Biochemist: The target is Cmr5, a small protein of the type III-B CRISPR machinery, from Methanomicrobiales. The binder is a nanobody, and residues are numbered sequentially along each chain.

Target sequence: MPKNNVLTRNQVRAKIAYNLVSSPEAKGDKDYPKLAKKFPALVHTCGLAQAIAFVRAKEGDTGTVYLNHLSSVMGRSRNDLEERSHSALLPEYQRLSLEAIESASWIKRYAEALLKESEP

Starting nanobody: QVQLVESGGGLVQPGGSLRLSCAASGITLGAYDAGWYRQAPGKQRELVARSLIVGPTEYADSVKGRFTISRDNDKSTVYLQMNSLKPEDTAVYYCNIERALSYDPDGANSWGQGTQVTVSS

Predicted starting complex, target first:
């Protein structure tokens, strides 16, 4: 693949992340910014599969919205992201994890710029 | 599951205007390129207009200056404003969405059922 595709993907990812963080479902959910800000670190700390499992177990509707947004920025369906996080062999899993961290970082940046957190 | 529902078609006199709407459900439209295509009887489906997430808006030469595509990502709706309509614009108009970035080879590409536009005196 030409090197130009890497730059084009980052531009598209950034635009998608901006659109999704600006959406009513993100702006109308005061818990979304907290999740968006912590998810990249969660992947770093416990790995992609465990980070996704935590979100599914602990974050309720906010988690569903967030994972839909994350997968969209990654260019995948949410079902594909979740399936591959369980079943991918190590080389694909490592690439998937890097994609997830990069995509989650865009969402985090826009969440910090555009959204307010819930009150403690 | 993605569903696209077009509306706003009908019968109109030459020189008239129509506004087509495409309501999308089951997706976050802000991650999709969107477009309008049309098919007249006996002809192949052709691009009318495309709204890209990144990149310039695209129009068929035959509609430039007369048609305008727009979108409202928050309402998951794509629009086509059609002005100065001509009999040759008569066709079934289809809404299309495609994932703007697709890691999967198949990509996500969906079509509506179509809405009839007839321009006749």
């Amino acid at each position: 693949m030409p090197k130009n595709n890497v730059l084009t993907r980052n531009q598209v990812r950034a635009k998608i992340a901006y659109n999704l963080v600006s959406s009513p479902e993100a702006k109308g959910d005061k818990d979304y910014p907290k999740l968006a800000k912590k998810f990249p670190a969660l992947v770093h700390t416990c790995g992609l599969a465990q980070a996704i499992a935590f979100v599914r177990a602990k974050e309720g509707d906010t988690g569903t919205v967030y994972l839909n947004h994350l997968s969209s920025v990654m260019g995948r369906s949410r079902n594909d992201l979740e399936e591959r996080s369980h079943s991918a062999l190590l080389p694909e899993y490592q690439r998937l994890s890097l994609e997830a961290i990069e995509s989650a970082s865009w969402i985090k940046r826009y969440a910090e710029a555009l959204l307010k957190e819930s009150e403690p | 599951q993605v569903q696209l529902v077009e509306s706003g078609g009908g019968l109109v006199q030459p020189g008239g205007s129509l506004r087509l709407s495409c309501a999308a459900s089951g997706i976050t439209l802000g991650a999709y390129d969107a477009g309008w295509y049309r098919q007249a009887p006996g002809k192949q489906r052709e691009l009318v207009a495309r709204s890209l997430i990144v990149g310039p808006t695209e129009y068929a030469d035959s509609v430039k200056g007369r048609f305008t595509i727009s979108r409202d990502n928050d309402k998951s709706t794509v629009y086509l404003q059609m002005n100065s309509l001509k009999p040759e614009d008569t066709a079934v108009y289809y809404c299309n969405i495609e994932r703007a970035l697709s890691y999967d080879p198949d990509g996500a590409n969906s079509w509506g059922q179509g809405t009839q536009v007839t321009v006749s005196s």

How does the starting design sit?

Structural biologist: In the model, it lies across a mostly helical face of the target plus the loop around G75, R76 and S77. From CDR1, the binder's T28 rests on target L20, G30 makes a backbone hydrogen bond to N19, and A31 sits against I16. From CDR2, I53 and V54 lie along K15, and V54 also meets V12. Framework residue D74 touches P24. In CDR3, L101 covers R9 and R13, while Y103 pairs backbone to backbone with G75 and leans on R76 and E99. Everything here is computed, not measured: a structure prediction model supplies the poses, and its score for each interface decides whether a mutant rises or falls.

Biochemist: The first mutant carries two edits, A31L in CDR1 and Y103D in CDR3. Both positions touch the target. What happens?

Structural biologist: The pair comes out behind the starting design in the prediction, so neither edit is kept. The nanobody settles into a different pose. L31 now meets V12 and G75 instead of I16, and D103 forms a salt bridge with R9 but gives up the backbone pairing with G75. That lost pairing may outweigh the new charge contact, though with two edits and a shifted pose, neither can be blamed alone.

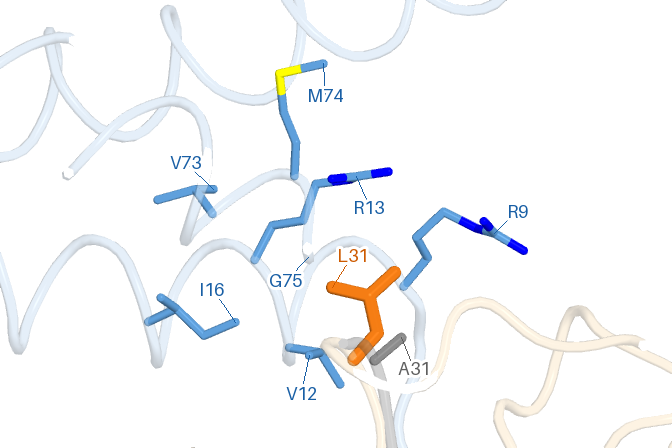
Close-up of A31L, with the old side chain in gray, the new one in orange and target residues R9, V12, R13, I16, V73, M74 and G75 in blue. Dashes in these pictures mark polar contacts in a single prediction; the text goes by what most predictions agree on, which may be fewer bonds.

Biochemist: Back to the starting design, with a single edit, L101H. That leucine covers R9 and R13. How does histidine do there?

Structural biologist: L101H scores below the running best, and the leucine stays. H101 still touches R9 and picks up V12, but it leaves R13. Histidine is more polar than leucine, which probably makes it a poorer cover for this patch.

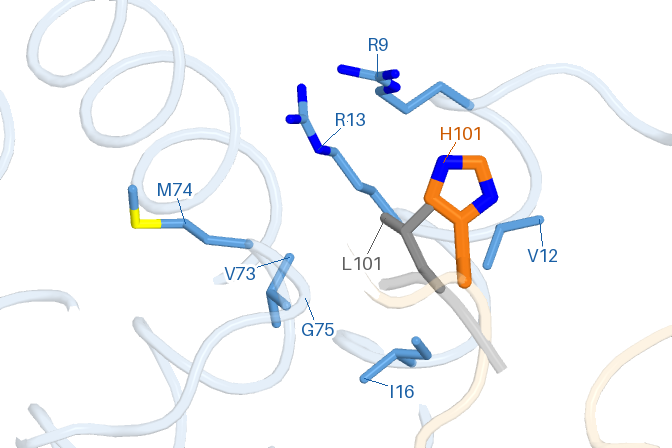
Close-up of L101H, with target residues R9, V12, R13, I16, V73, M74 and G75.

Biochemist: Next is A31Y, alone this time. The alanine is a tiny side chain resting on I16. What does a large aromatic ring do?

Structural biologist: It is expected to hurt, and by a wide margin. The model no longer finds a placement it trusts, so any contacts drawn for Y31 mean little. The likeliest reason is size: a ring may not fit where a methyl group did.

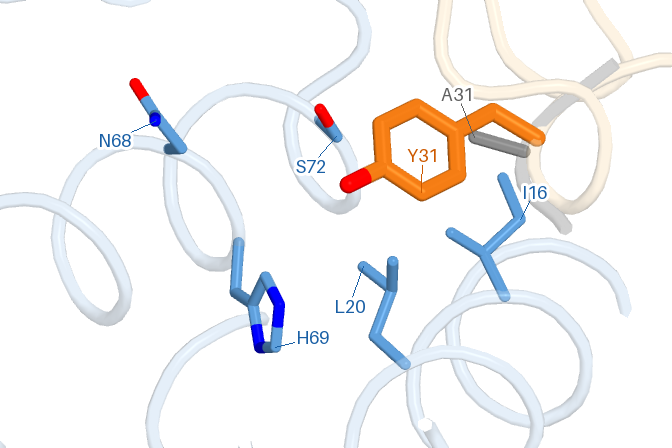
Close-up of A31Y, with target residues I16, L20, N68, H69 and S72.

Biochemist: And A31H, at the same spot on the same running best? Histidine is smaller than tyrosine, and polar.

Structural biologist: A31H also lands far below the running best, again without a reliable pose. It is still much bulkier than alanine, so the same inference about space applies.

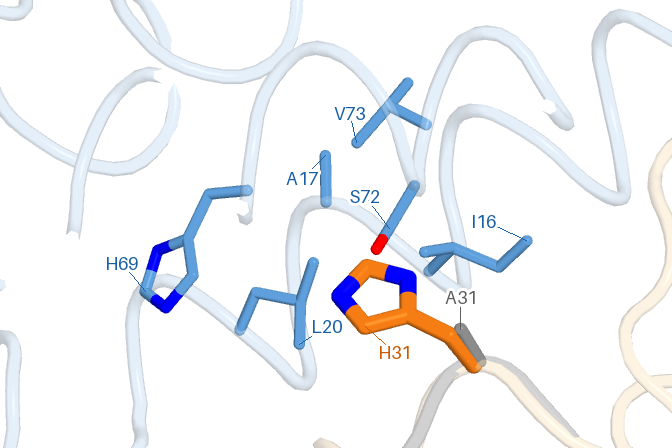
Close-up of A31H, with target residues I16, A17, L20, H69, S72 and V73.

Biochemist: Now T28L, also in CDR1. T28 sits against the target's L20. What does leucine change?

Structural biologist: T28L comes out ahead in the prediction and becomes the running best. L28 keeps L20 and extends to N68, and over in CDR3, D104 now touches D80. A larger, greasier side chain beside a target leucine is a plausible source of the gain.

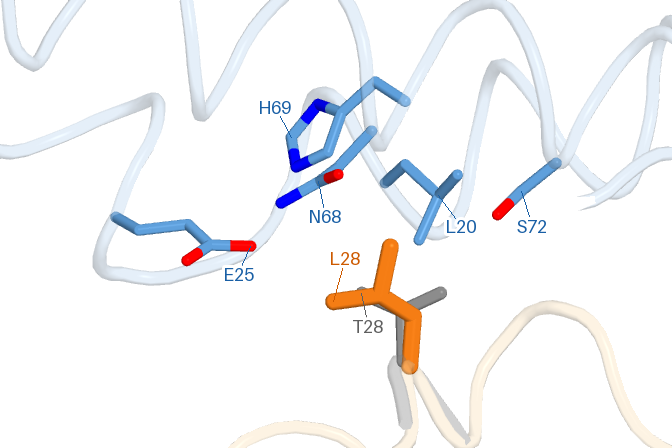
Close-up of T28L, with target residues L20, E25, N68, H69 and S72.

Biochemist: With L28 in place, the next mutant pairs E98P with Y103H, both in CDR3. What is each residue doing beforehand?

Structural biologist: E98 has no steady contact with the target. Y103 is busy: it hydrogen-bonds to R9, pairs through its backbone with G75, and leans on R76 and E99. The double mutant scores far below the running best, and the model offers no dependable pose. Proline stiffens a backbone, which could disturb the loop, but the histidine may be at fault instead; this mutant can't separate them.

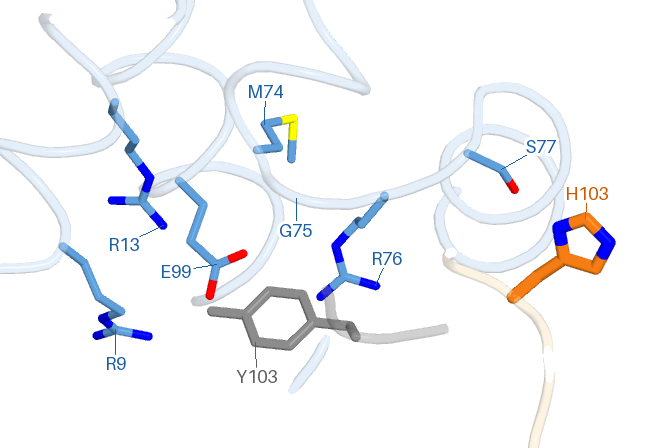
Close-up of Y103H, with target residues R9, R13, M74, G75, R76, S77 and E99.

Biochemist: Then Y103E, by itself, on the T28L design. That puts a negative charge among R9, R13 and R76, but also near E99. Which matters more?

Structural biologist: The arginines, it seems. Y103E scores above the running best and is carried forward. E103 forms salt bridges with R9 and R13, keeps the backbone pairing with G75 and still touches R76. It does sit near the like-charged E99, and D104 loses its contact with D80. Attraction to the arginines is the probable reason for the net gain.

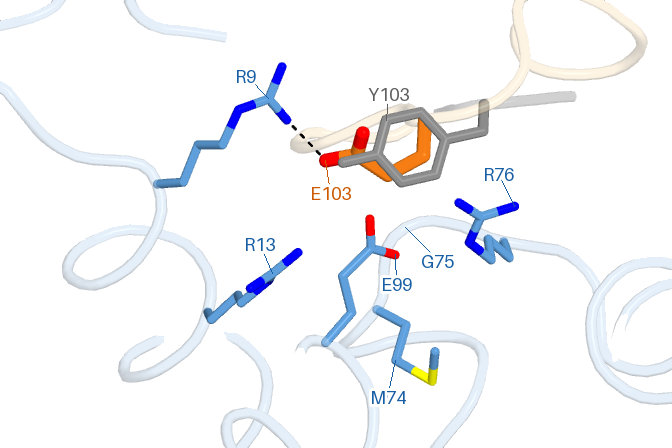
Close-up of Y103E, with target residues R9, R13, M74, G75, R76 and E99.

Biochemist: The running best now has L28 and E103. The next mutant combines I53V in CDR2 with D104S in CDR3. I53 rests on K15, and D104 is a negative charge near the target's D80. What comes of it?

Structural biologist: Together they are expected to help, and both are carried forward. V53 stays on K15. S104 pairs backbone to backbone with G75, touches R76 and D80, and its side chain hydrogen-bonds to the backbone of S77. Nearby, R99 and E103 now lie against G75, and D106 hydrogen-bonds to S77. Relieving the repulsion between D104 and D80 is an attractive explanation, but the edits came as a pair, so the credit can't be assigned.

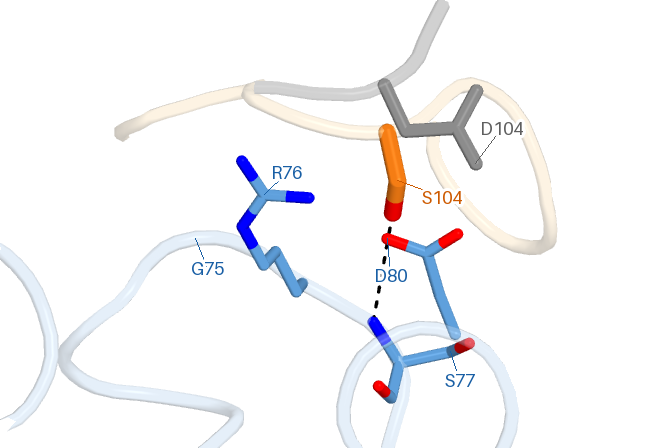
Close-up of D104S, with target residues G75, R76, S77 and D80.

Biochemist: E103Y puts the original tyrosine back on this updated design. E103 now has a salt bridge with R9, the backbone pairing with G75, and contacts with G75 and R76. Does tyrosine do any better in the new surroundings?

Structural biologist: No, E103Y comes out behind, and E103 stays. Y103 keeps the backbone pairing and the touch on R76, but the salt bridge with R9 is gone. Losing that charge pair is the simplest explanation, and it agrees with the earlier result for Y103E.

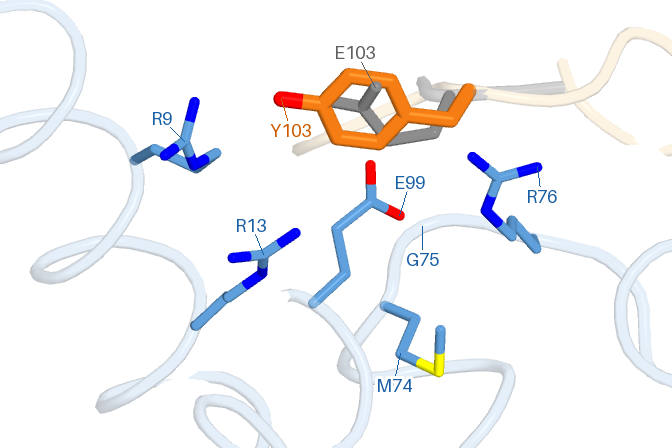
Close-up of E103Y, with target residues R9, R13, M74, G75, R76 and E99.

Biochemist: What about R99S? The arginine lies against G75 in the loop.

Structural biologist: R99S is predicted to bind less well than the running best, so R99 remains. S99 has only a faint contact, with K3, and S104 loses both its hydrogen bond to S77 and its contact with D80. Serine is probably too short to replace the arginine's cover over the loop.

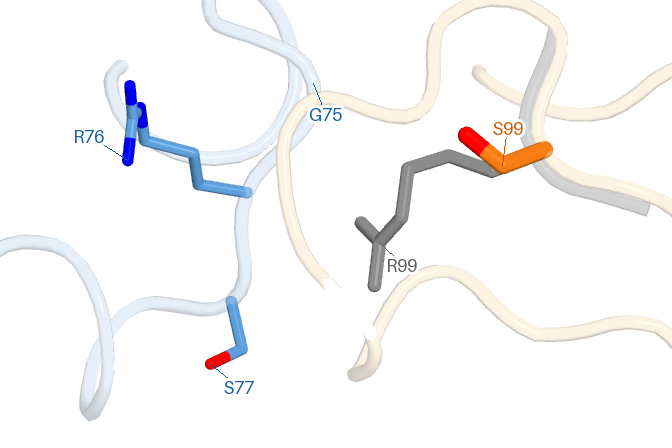
Close-up of R99S, with target residues G75, R76 and S77.

Biochemist: Now S104R. S104 is the serine that pairs with G75, bonds to S77 and touches R76 and D80. Could a long positive side chain exploit the acids nearby?

Structural biologist: It finds one, forming a salt bridge with E92, and E103 gains one with R13. Even so, S104R scores below the running best and is dropped. R104 ends up near R76 and R84, and the serine's bonds to G75 and S77 disappear. Repulsion between like charges may cost more than the new salt bridges return.

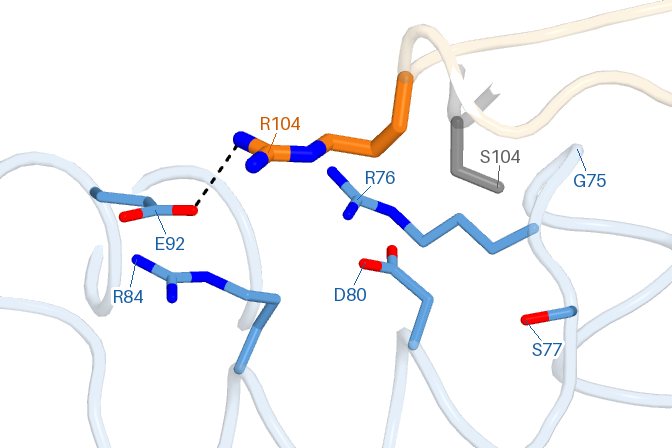
Close-up of S104R, with target residues G75, R76, S77, D80, R84 and E92.

Biochemist: Back at position 99, R99N swaps the arginine for a shorter, neutral, polar residue. What follows?

Structural biologist: R99N is expected to hurt, so the arginine holds its place. N99 makes only slight contact with G75. L101 gains I16, but E103 loses its backbone pairing with G75 and its contacts with G75 and R76. As with serine, the shorter side chain likely leaves the loop less well covered.

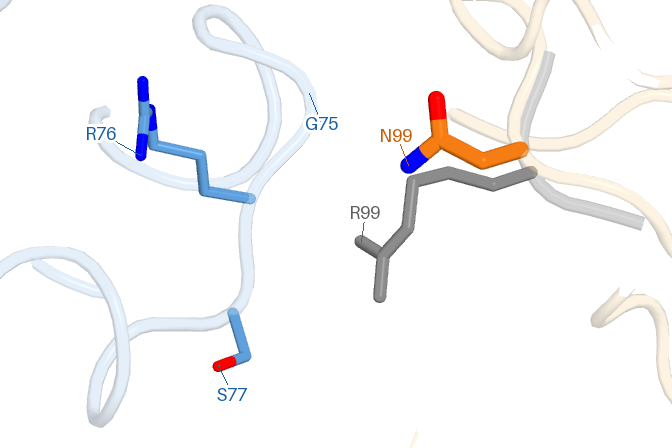
Close-up of R99N, with target residues G75, R76 and S77.

Biochemist: E103I keeps some bulk at 103 but removes the charge. How does the prediction treat it?

Structural biologist: Harshly: E103I falls far below the running best. I103 only grazes R13, M74 and G75, and S104 loses its bond to S77. An apolar side chain can't form a salt bridge with R9, which fits the weaker showing of tyrosine here too.

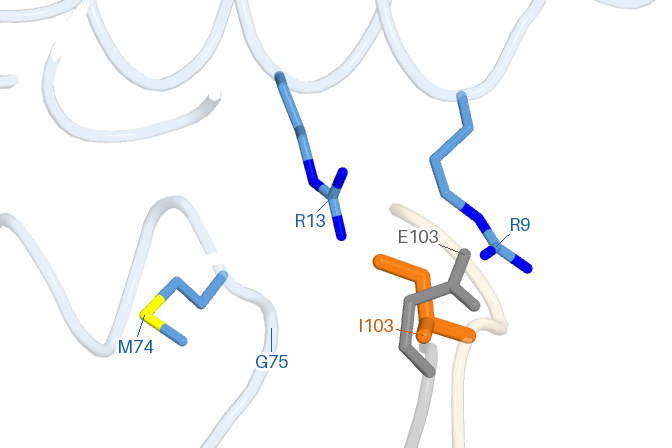
Close-up of E103I, with target residues R9, R13, M74 and G75.

Biochemist: The next mutant has two edits in CDR3, E98K and N109E. Neither original residue steadily touches the target. Does changing their charge matter?

Structural biologist: Hardly. The mutant scores level with the running best, which stays as it is. K98 and E109 make no steady contact either. V54 loses V12 and S104 loses its bond to S77, yet the score holds, and the contacts don't explain why.

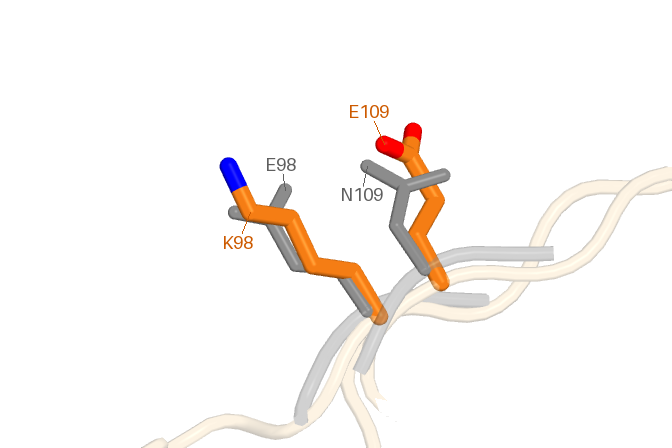
Close-up of E98K and N109E, with no target residue close enough to be drawn.

Biochemist: And A100Q? A100 is a small residue in CDR3, just brushing V12 and I16.

Structural biologist: A100Q comes out far behind, so the alanine stays. Q100 does pack against V12, but V54 loses its own contact there. A longer, polar side chain probably suits this apolar spot poorly.

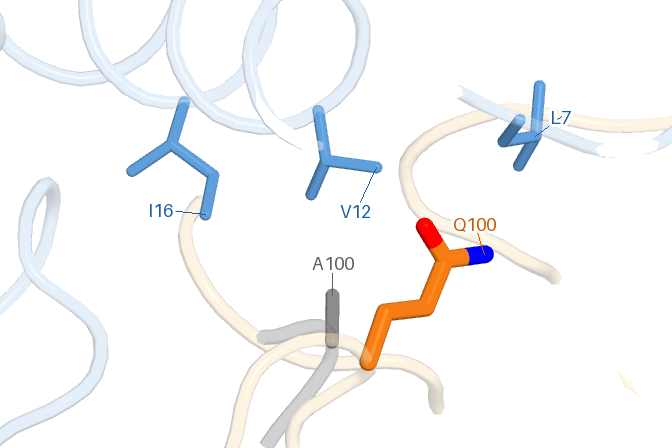
Close-up of A100Q, with target residues L7, V12 and I16.

Biochemist: So where does the running best finish?

Structural biologist: It is the starting design plus T28L, I53V, Y103E and D104S. It is predicted to bind far better than the start, with a confidently modelled interface. Whether it binds in reality is unknown.

Final nanobody: QVQLVESGGGLVQPGGSLRLSCAASGILLGAYDAGWYRQAPGKQRELVARSLVVGPTEYADSVKGRFTISRDNDKSTVYLQMNSLKPEDTAVYYCNIERALSESPDGANSWGQGTQVTVSS

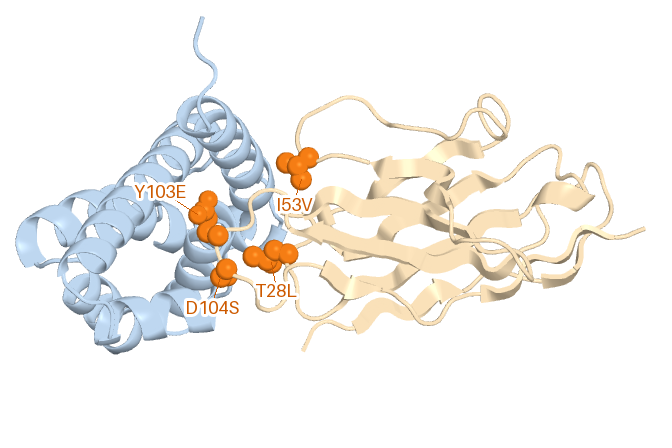
The whole final complex, with the target in pale blue, the binder in pale orange and the side chains that differ from the start as orange spheres.

Biochemist: What, then, does this target want from a binder?

Structural biologist: The predictions favor shape and grease on the helices, and well-placed charge beside the loop. At 28, they favor a large apolar side chain against L20. At 31, they favor staying small: tyrosine and histidine fail badly, and leucine was tried only alongside Y103D. Position 100 also looks best small, and 101 prefers leucine to histidine over R9 and R13.

At 103, glutamate beats tyrosine in two backgrounds and isoleucine in one, consistent with a need for negative charge near R9. Aspartate remains unsettled, since it came with A31L. At 99, arginine outscores serine and asparagine. At 104, serine is favored over arginine; its advantage over aspartate is less certain because I53V came with it. For the same reason, valine at 53 is at least compatible with a good interface, not a proven gain.

What to avoid, then, is bulk at 31 or 100, positive charge at 104, and loss of the acid at 103. Positions 98 and 109 seem to tolerate a change of charge, though proline at 98 remains suspect.